The binder covered a long, helical stretch of the surface of FliJ, a flagellar export protein from Vibrio ostreicida, where methionines and leucines lay among charged and polar side chains. All structures and binding outcomes here came from prediction, not from experiment.

Target sequence: MEEKWLAVEKFHKLEQKKRDIMSTQLESMRKKQATASLHLDQLSVLKGQMKPKPLQSNGVGLHREAFINCSRVDQMLGKMILHQEQEQALMEAECLSLTHQLATKYKRVKILETP

Starting binder, a 94-residue minibinder: MSSQADRIADRIVEEILKKVEKNPDNIDDAVKKVVDELKDLGKSNGFSPDILEKILKILEKLILSLLEKMANSKNKDKWRKMLKDLIRAFIQAL

The two are predicted to dock like this:
């Protein structure tokens, strides 16, 4: 009698520990999402700074080289931004998966608590 | 053109992963060495040092984030591909 009860209690504690580990993982992922969002903002600000300015002088040769370098940097930043958007989508998918698994484990613990 | 950037990105990813494997507790040093390599490539291709430094500061953080995800994820191949694509985006602009 007491041995069966102890086994059930040990099983409940193990399931709670697994849930706590998953909840910690989800919290960590959300913090990493916030950091990734800051990096995306930094890339977007930098890309906005790389747009060509209207001519202020007649230094056509120097303007052309500055324009070409701004265009190359703009294209690089655009690709990096697209990459970061893809990374954020993957992180969100993982967060949604962990959220779903956590909800399922919560239901399993509740079932085990019923007589 | 595109295939040369792919080969360079593959070699850089292999270099990062090999360095991390040798010194798992010192990922920052491995990434810093690779970022220095990318800095030299950017300078050789005529990029402004000021702009290049701003980009590489962000790129360093992005590479570190991807390596951490690879270490903590069951889906290592996905994050490895993301790392290669990020480095390729930089190389293709050179």
């Amino acid at each position: 009698m007491e041995e069966k009860w102890l086994a059930v209690e040990k099983f409940h504690k193990l399931e709670q520990k697994k849930r706590d580990i998953m909840s910690t993982q989800l919290e960590s992922m959300r913090k990493k999402q916030a950091t990734a969002s800051l990096h995306l903002d930094q890339l977007s600000v930098l890309k906005g700074q790389m747009k060509p300015k209207p001519l202020q002088s007649n230094g056509v040769g120097l303007h052309r080289e500055a324009f070409i370098n701004c265009s190359r940097v703009d294209q690089m930043l655009g690709k990096m931004i697209l990459h970061q958007e893809q990374e954020q989508a993957l992180m969100e998918a993982e967060c949604l998966s962990l959220t779903h698994q956590l909800a399922t484990k919560y239901k399993r613990v509740k079932i085990l608590e019923t007589p | 053109m595109s295939s040369q950037a792919d080969r360079i990105a593959d070699r850089i990813v292999e270099e990062i992963l090999k360095k991390v494997e040798k010194n798992p507790d010192n990922i920052d040093d491995a990434v810093k060495k690779v970022v220095d390599e990318l800095k030299d490539l950017g300078k050789s291709n005529g990029f402004s040092p000021d702009i290049l430094e701003k980009i590489l500061k962000i790129l360093e953080k992005l590479i570190l984030s991807l390596l951490e995800k690879m270490a903590n994820s069951k889906n290592k191949d996905k994050w490895r591909k993301m790392l290669k694509d990020l480095i390729r985006a930089f190389i293709q602009a050179l």

The binder met this surface mainly through helices 3 and 4 and the loop preceding helix 3. Each variant was built on, and compared with, the best design so far, called the template.

K69L replaced a helix 3 lysine that formed a salt bridge with target Glu87 and touched Met91. With K69L, the binder was expected to bind more tightly, and this became the template. The leucine lay against target Met29, Lys32 and Met91. Nonpolar contact with the methionines and the lysine's hydrocarbon stem probably outweighed the lost salt bridge.

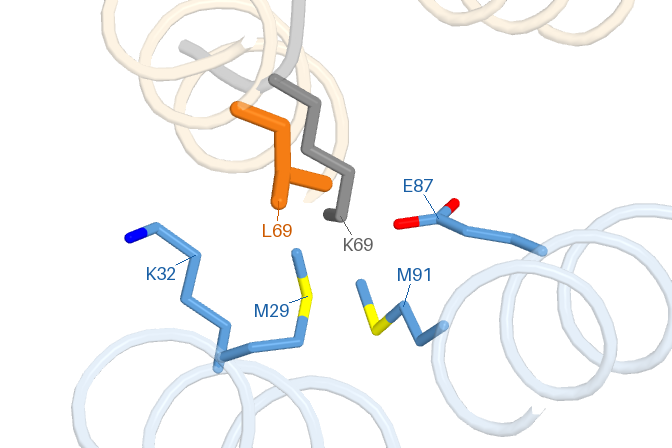
K69L among target Met29, Lys32, Glu87 and Met91, with the old side chain gray, the new one orange and target residues blue. Each close-up shows one of several predicted models, with close polar atoms joined by dashes; the description keeps to bonds found in a majority of the models.

M82Q/D85F changed helix 4, where Met82 rested on target His83, Gln86, Glu87 and Leu90, and Asp85 grazed His83. The variant was predicted to bind far less tightly than the template. Both new residues touched target His83, the glutamine through hydrogen bonds, but position 82 lost its other partners. Reduced packing may have contributed, though neither mutation was tested alone.

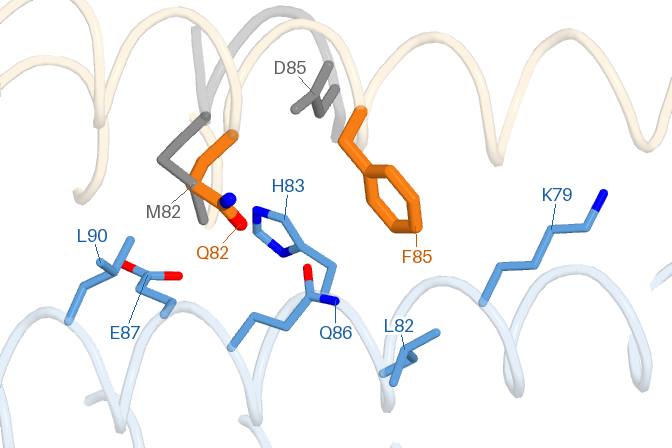
M82Q/D85F beside target Lys79, Leu82, His83, Gln86, Glu87 and Leu90.

L62H/E68R/K78R/D85E altered a leucine touching target His39 and Gln84, a glutamate against Lys32, a lysine paired with Glu94 and the aspartate near His83. Against the template, modelled binding came out far weaker. Binder His62 left target His39 to hydrogen-bond with Gln84 and Glu87, while binder Arg78 touched target Leu90 in place of the salt bridge. Binder Arg68 and Glu85 made only glancing contact. The new hydrogen bonds apparently could not offset the losses.

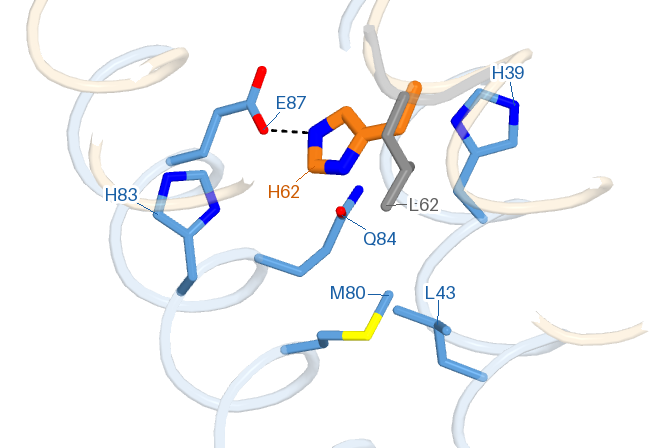
L62H with target His39, Leu43, Met80, His83, Gln84 and Glu87.

L59A/E68Q/L69V/A89G involved binder Leu59 on target Met80, Glu68 on Lys32, Leu69 on Met29, Lys32 and Met91, and Ala89 at the edge of Lys79. Next to the template, the variant was predicted to bind about equally well, and it was not kept. The smaller residues at 59 and 69 largely gave up target Met80 and Met91. New hydrogen bonds, from binder Gln68 to target Lys32 and from binder Ser73 and Asn75 to target Glu94, may have compensated.

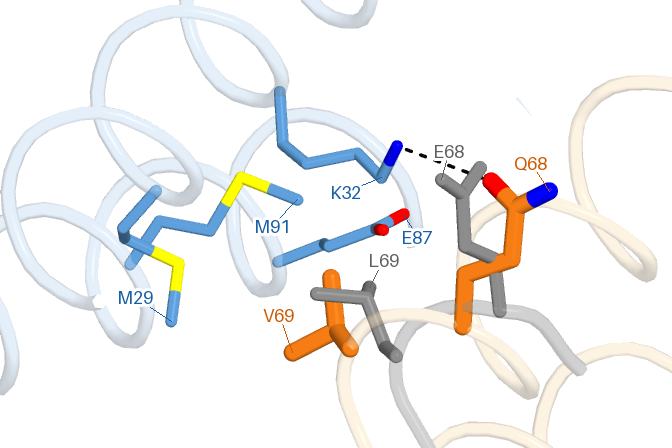
L69V and E68Q near target Met29, Lys32, Glu87 and Met91.

L66T/M82T put threonines in place of a helix 3 leucine touching target Glu87 and the methionine spanning target His83 to Leu90. Its computed binding fell far short of the template's. Binder Thr66 hydrogen-bonded to target Glu87, the only partner left to binder Thr82, and binder Leu86 lost target His83. Short polar side chains seemed to cover this patch poorly.

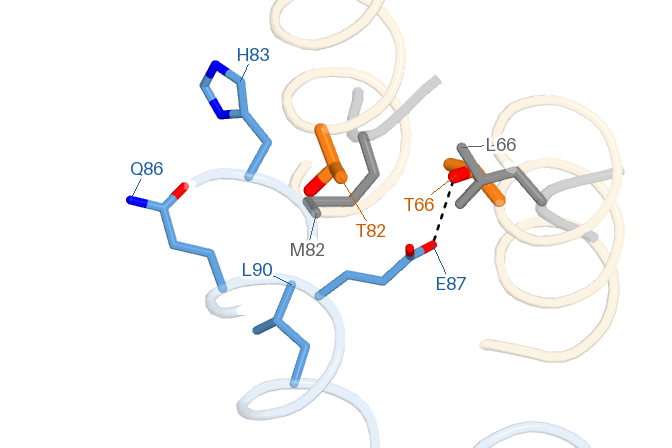
M82T and L66T facing target His83, Gln86, Glu87 and Leu90.

F47Q/E68L/D85A/L86M changed the loop phenylalanine lying on target Arg72, Val73 and Met76, the glutamate on Lys32, and the aspartate and leucine at His83. With these mutations, the binder was expected to bind far less tightly. No reliable arrangement of the complex emerged, so contacts could not explain the result.

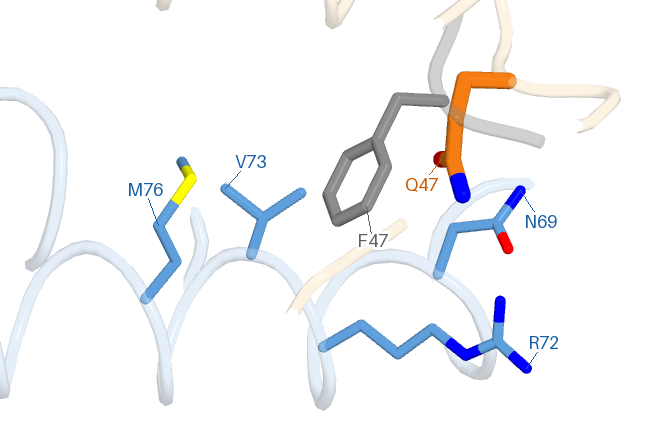
F47Q with target Asn69, Arg72, Val73 and Met76.

L86F/L94E replaced binder Leu86, which sat on target His83, and the terminal Leu94, which made a backbone hydrogen bond to target Arg72. The prediction was for much weaker binding than the template's. The binder docked differently, with Phe86 on target Val73 and Met80, and its Glu94 found no stable partner. The added bulk or the added charge may have unsettled the original fit.

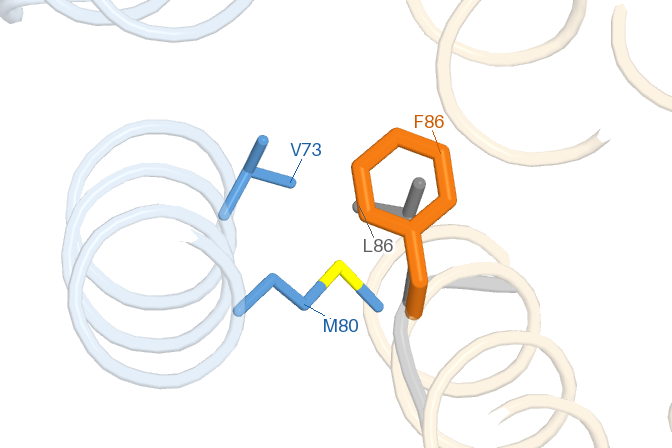
L86F near target Val73 and Met80, with the old binder superimposed on the new pose.

S48F enlarged a loop serine that had no lasting contact with the target. Variant and template were predicted to bind about the same, so the serine stayed. The ring reached target Ala66 and Asn69, but this peripheral contact apparently added little by itself.

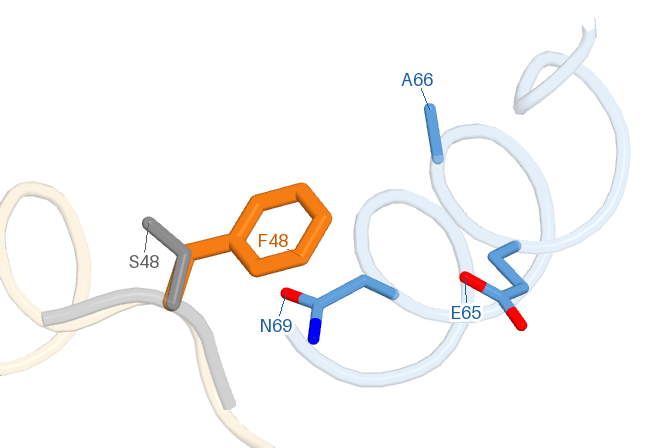
S48F beside target Glu65, Ala66 and Asn69.

K61P/M82A removed a helix 3 lysine lying on target His39 and the methionine reaching from target His83 to Leu90. Next to the template, modelled binding was worse. Binder Pro61 still touched target His39, but binder Ala82 lost steady contact, and binder Asn45 lost its backbone hydrogen bond to target Arg72. Proline tends to distort helices, so it may have mattered as much as the missing methionine.

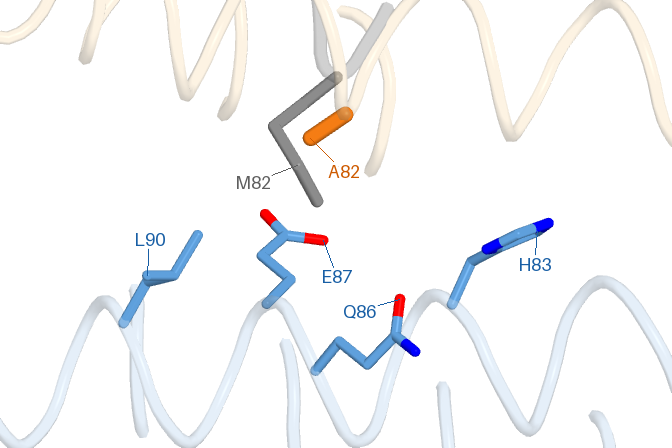
M82A opposite target His83, Gln86, Glu87 and Leu90.

F47L/I55T changed the phenylalanine on target Arg72, Val73 and Met76 and a helix 3 isoleucine on target Met76 and Met80. The variant's predicted binding lagged far behind the template's. Binder Leu47 touched only target Asn69, and binder Thr55 retained only target Met76. Thinning the cover over this hydrophobic patch from two sides was a plausible cause.

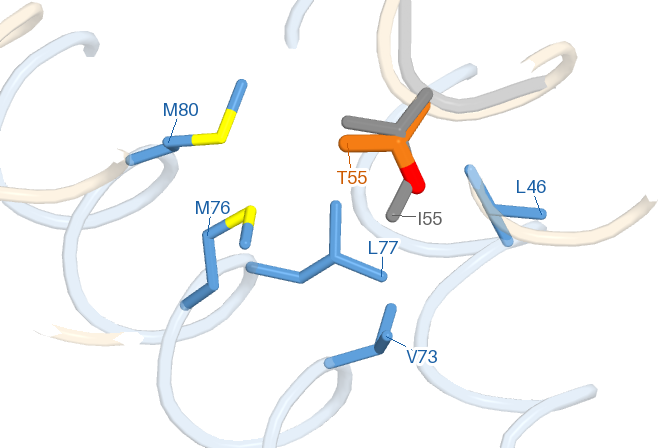
I55T among target Leu46, Val73, Met76, Leu77 and Met80.

L94I swapped the terminal leucine, with its backbone hydrogen bond to target Arg72, for an isomer. With L94I, the binder was expected to bind less tightly. The isoleucine only brushed target Arg72, and the backbone bonds to it from binder positions 94 and 45 both disappeared. Branching close to the backbone may have disturbed their geometry.

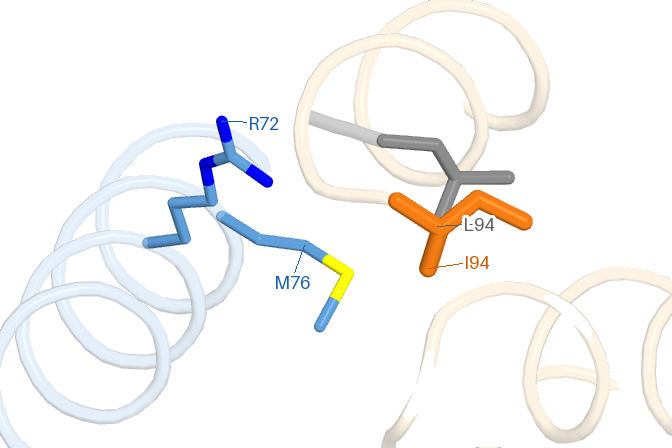
L94I near target Arg72 and Met76.

S65Q/A93N lengthened a helix 3 serine that skimmed target Glu87 and a helix 4 alanine resting on target Met76. The variant was predicted to bind more tightly and became the template. Binder Gln65 hydrogen-bonded to the backbone of target Lys32, while binder Asn93 stayed on target Met76. The glutamine's longer reach offered a likely explanation, although the pair was only tested together.

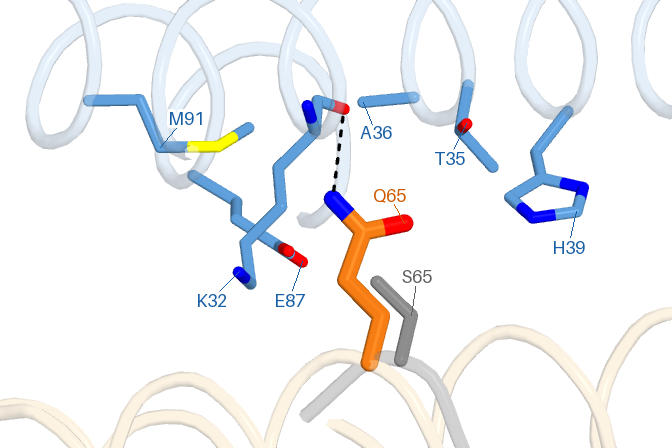
S65Q with target Lys32, Thr35, Ala36, His39, Glu87 and Met91.

F47L/S48F/N72E/A89I changed the phenylalanine on target Arg72, Val73 and Met76, the unengaged serine beside it, an asparagine just reaching target Lys32 and an alanine on target Lys79. Against the template, computed binding came out tighter, and all these mutations were carried forward. Binder Leu47 made little contact, but Phe48 covered target Glu65, Ala66 and Asn69, with a backbone hydrogen bond to the last. Binder Glu72 formed a salt bridge with target Lys32 and a hydrogen bond with Ser28, and binder Ile89 lay across target Lys79, Met80 and His83. F47L had earlier been part of a predicted loss and S48F had been neutral, so context or the other mutations probably mattered.

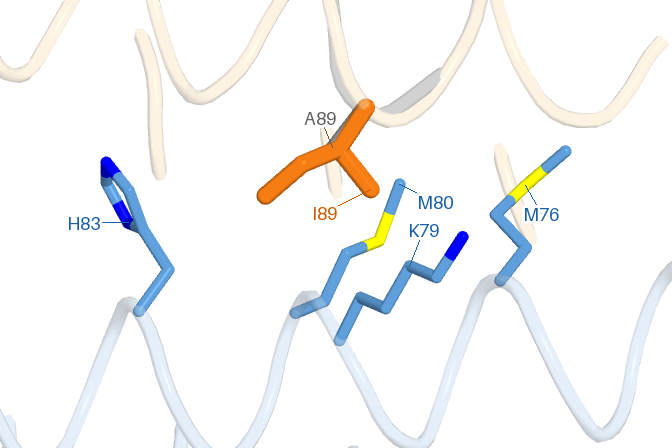
A89I against target Met76, Lys79, Met80 and His83.

I55V/L62I/M70I/M82A altered binder Ile55 on target Val73 and Met76, Leu62 on His39, Met70 with no stable partner, and Met82 on the patch from His83 to Leu90. Next to the template, the variant was predicted to bind about as well, and it was set aside. Binder Val55 made only light contacts, whereas Ile62 added target Leu43 and Gln84. Binder Ala82 kept target Glu87 and a backbone hydrogen bond to His83. The methionine was thus dispensable here, perhaps because packing elsewhere compensated.

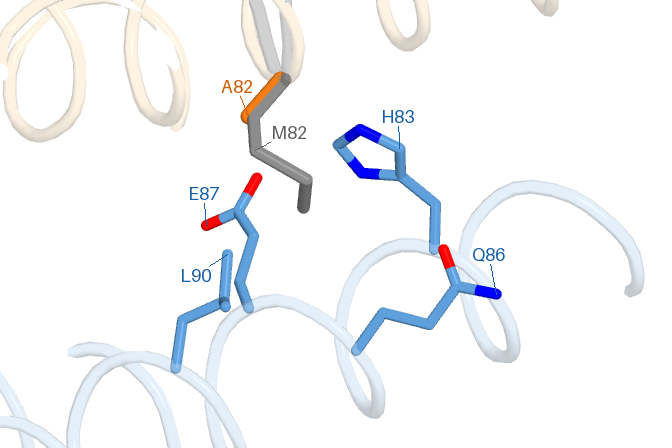
M82A with target His83, Gln86, Glu87 and Leu90.

I51M/K54W/I58L/N93E changed binder Ile51 on target Met50 and Val73, Lys54 on Leu46, Ile58 on Gln42, Leu43 and Leu46, and Asn93, which touched Met76 and hydrogen-bonded to Lys79. Its modelled binding paralleled that of the template, which stayed. Binder Met51 traded target Met50 for Asn69 and Cys70, positions 54 and 58 kept their partners, and binder Glu93 formed a salt bridge with target Lys79. These looked like exchanges of comparable contacts.

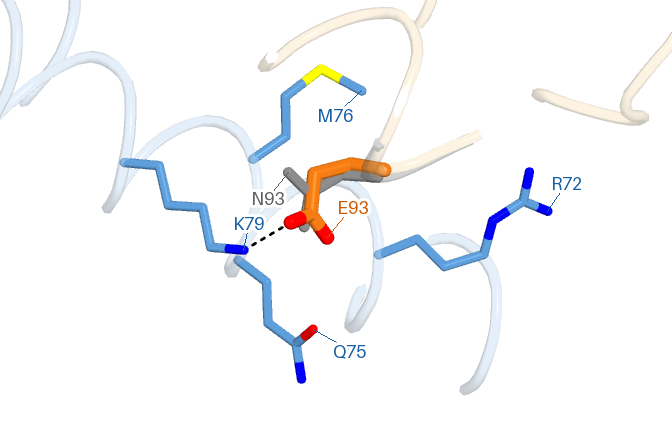
N93E beside target Arg72, Gln75, Met76 and Lys79.

G46A added a methyl group to a loop glycine whose backbone hydrogen-bonded to target Asn69. With G46A, the binder was expected to bind about as tightly, and glycine was retained. The bond persisted, and the methyl apparently found nothing to touch.

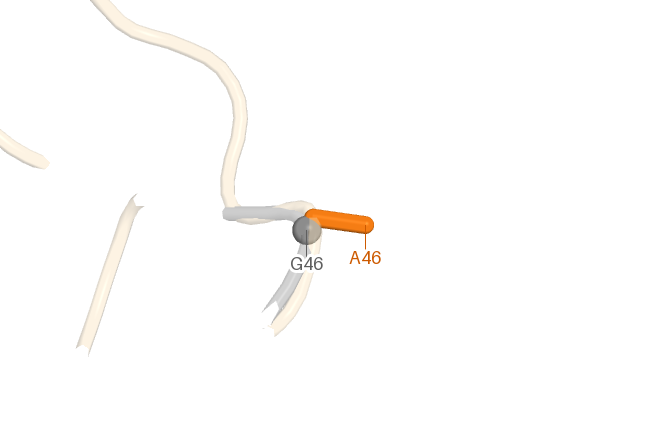
G46A, with no target residue near enough to be drawn.

W79F shrank a helix 4 tryptophan lying on target Leu90 and Met91. The variant was predicted to match the template and was not adopted. The phenylalanine held only target Leu90. Binder Lys78 lost its salt bridge to target Glu94, but binder Ser73 and Asn75 gained hydrogen bonds to that residue, possibly evening the balance.

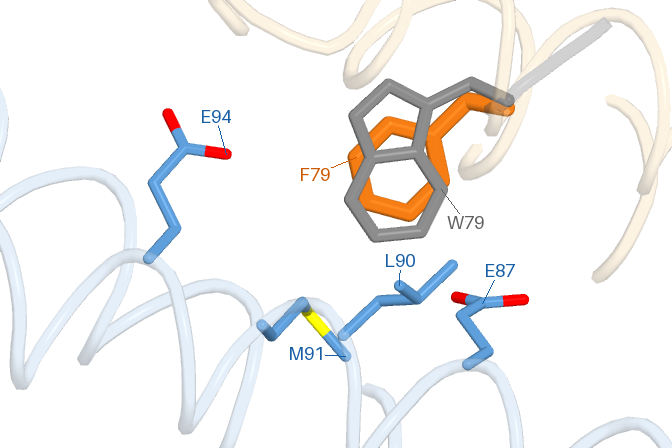
W79F near target Glu87, Leu90, Met91 and Glu94.

The best design carried F47L/S48F/S65Q/K69L/N72E/A89I/A93N. Its interface was modelled with confidence, and it was predicted to bind far more tightly than the starting binder.

Final sequence: MSSQADRIADRIVEEILKKVEKNPDNIDDAVKKVVDELKDLGKSNGLFPDILEKILKILEKLILQLLELMAESKNKDKWRKMLKDLIRIFIQNL

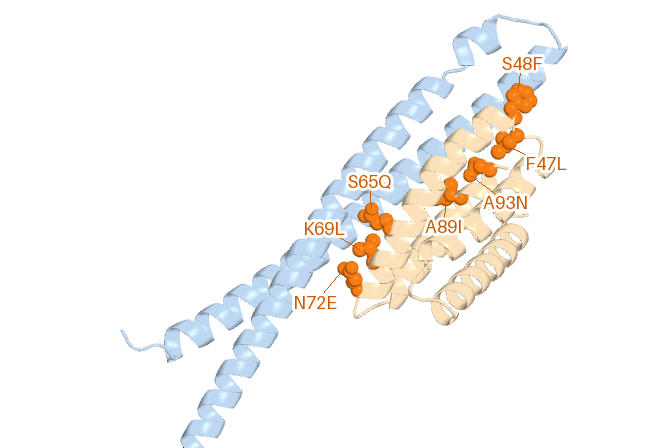
The final complex, with the target pale blue, the binder pale orange and side chains that differ from the start as orange spheres.

Overall, the predictions favored nonpolar cover along the target's helices. The clearest case was leucine at binder position 69, against target Met29 and Met91. Hydrophobic residues at binder positions 51, 55, 58, 89 and 90 covered target Leu43, Leu46, Met50, Val73, Met76 and Met80. Binder Leu62 and Leu86 rested on target His39 and His83, while Met82 and an aromatic ring at 79 covered target Leu90. Longer polar residues appeared in favored combinations where they had partners: binder Gln65 and Glu72 at target Lys32, and binder Asn93 at target Lys79. At the loop end, the best design held backbone hydrogen bonds to target Asn69 and Arg72, with binder Phe48 alongside.

The predictions disfavored isoleucine in place of the binder's terminal leucine. They also went against combinations that put polar residues at binder packing positions 47, 55, 62, 66 or 82, proline at 61, or phenylalanine at 86 with glutamate at 94. Those mutations were never isolated, but together they suggested that a new hydrogen bond was seldom worth giving up well-seated packing on this target.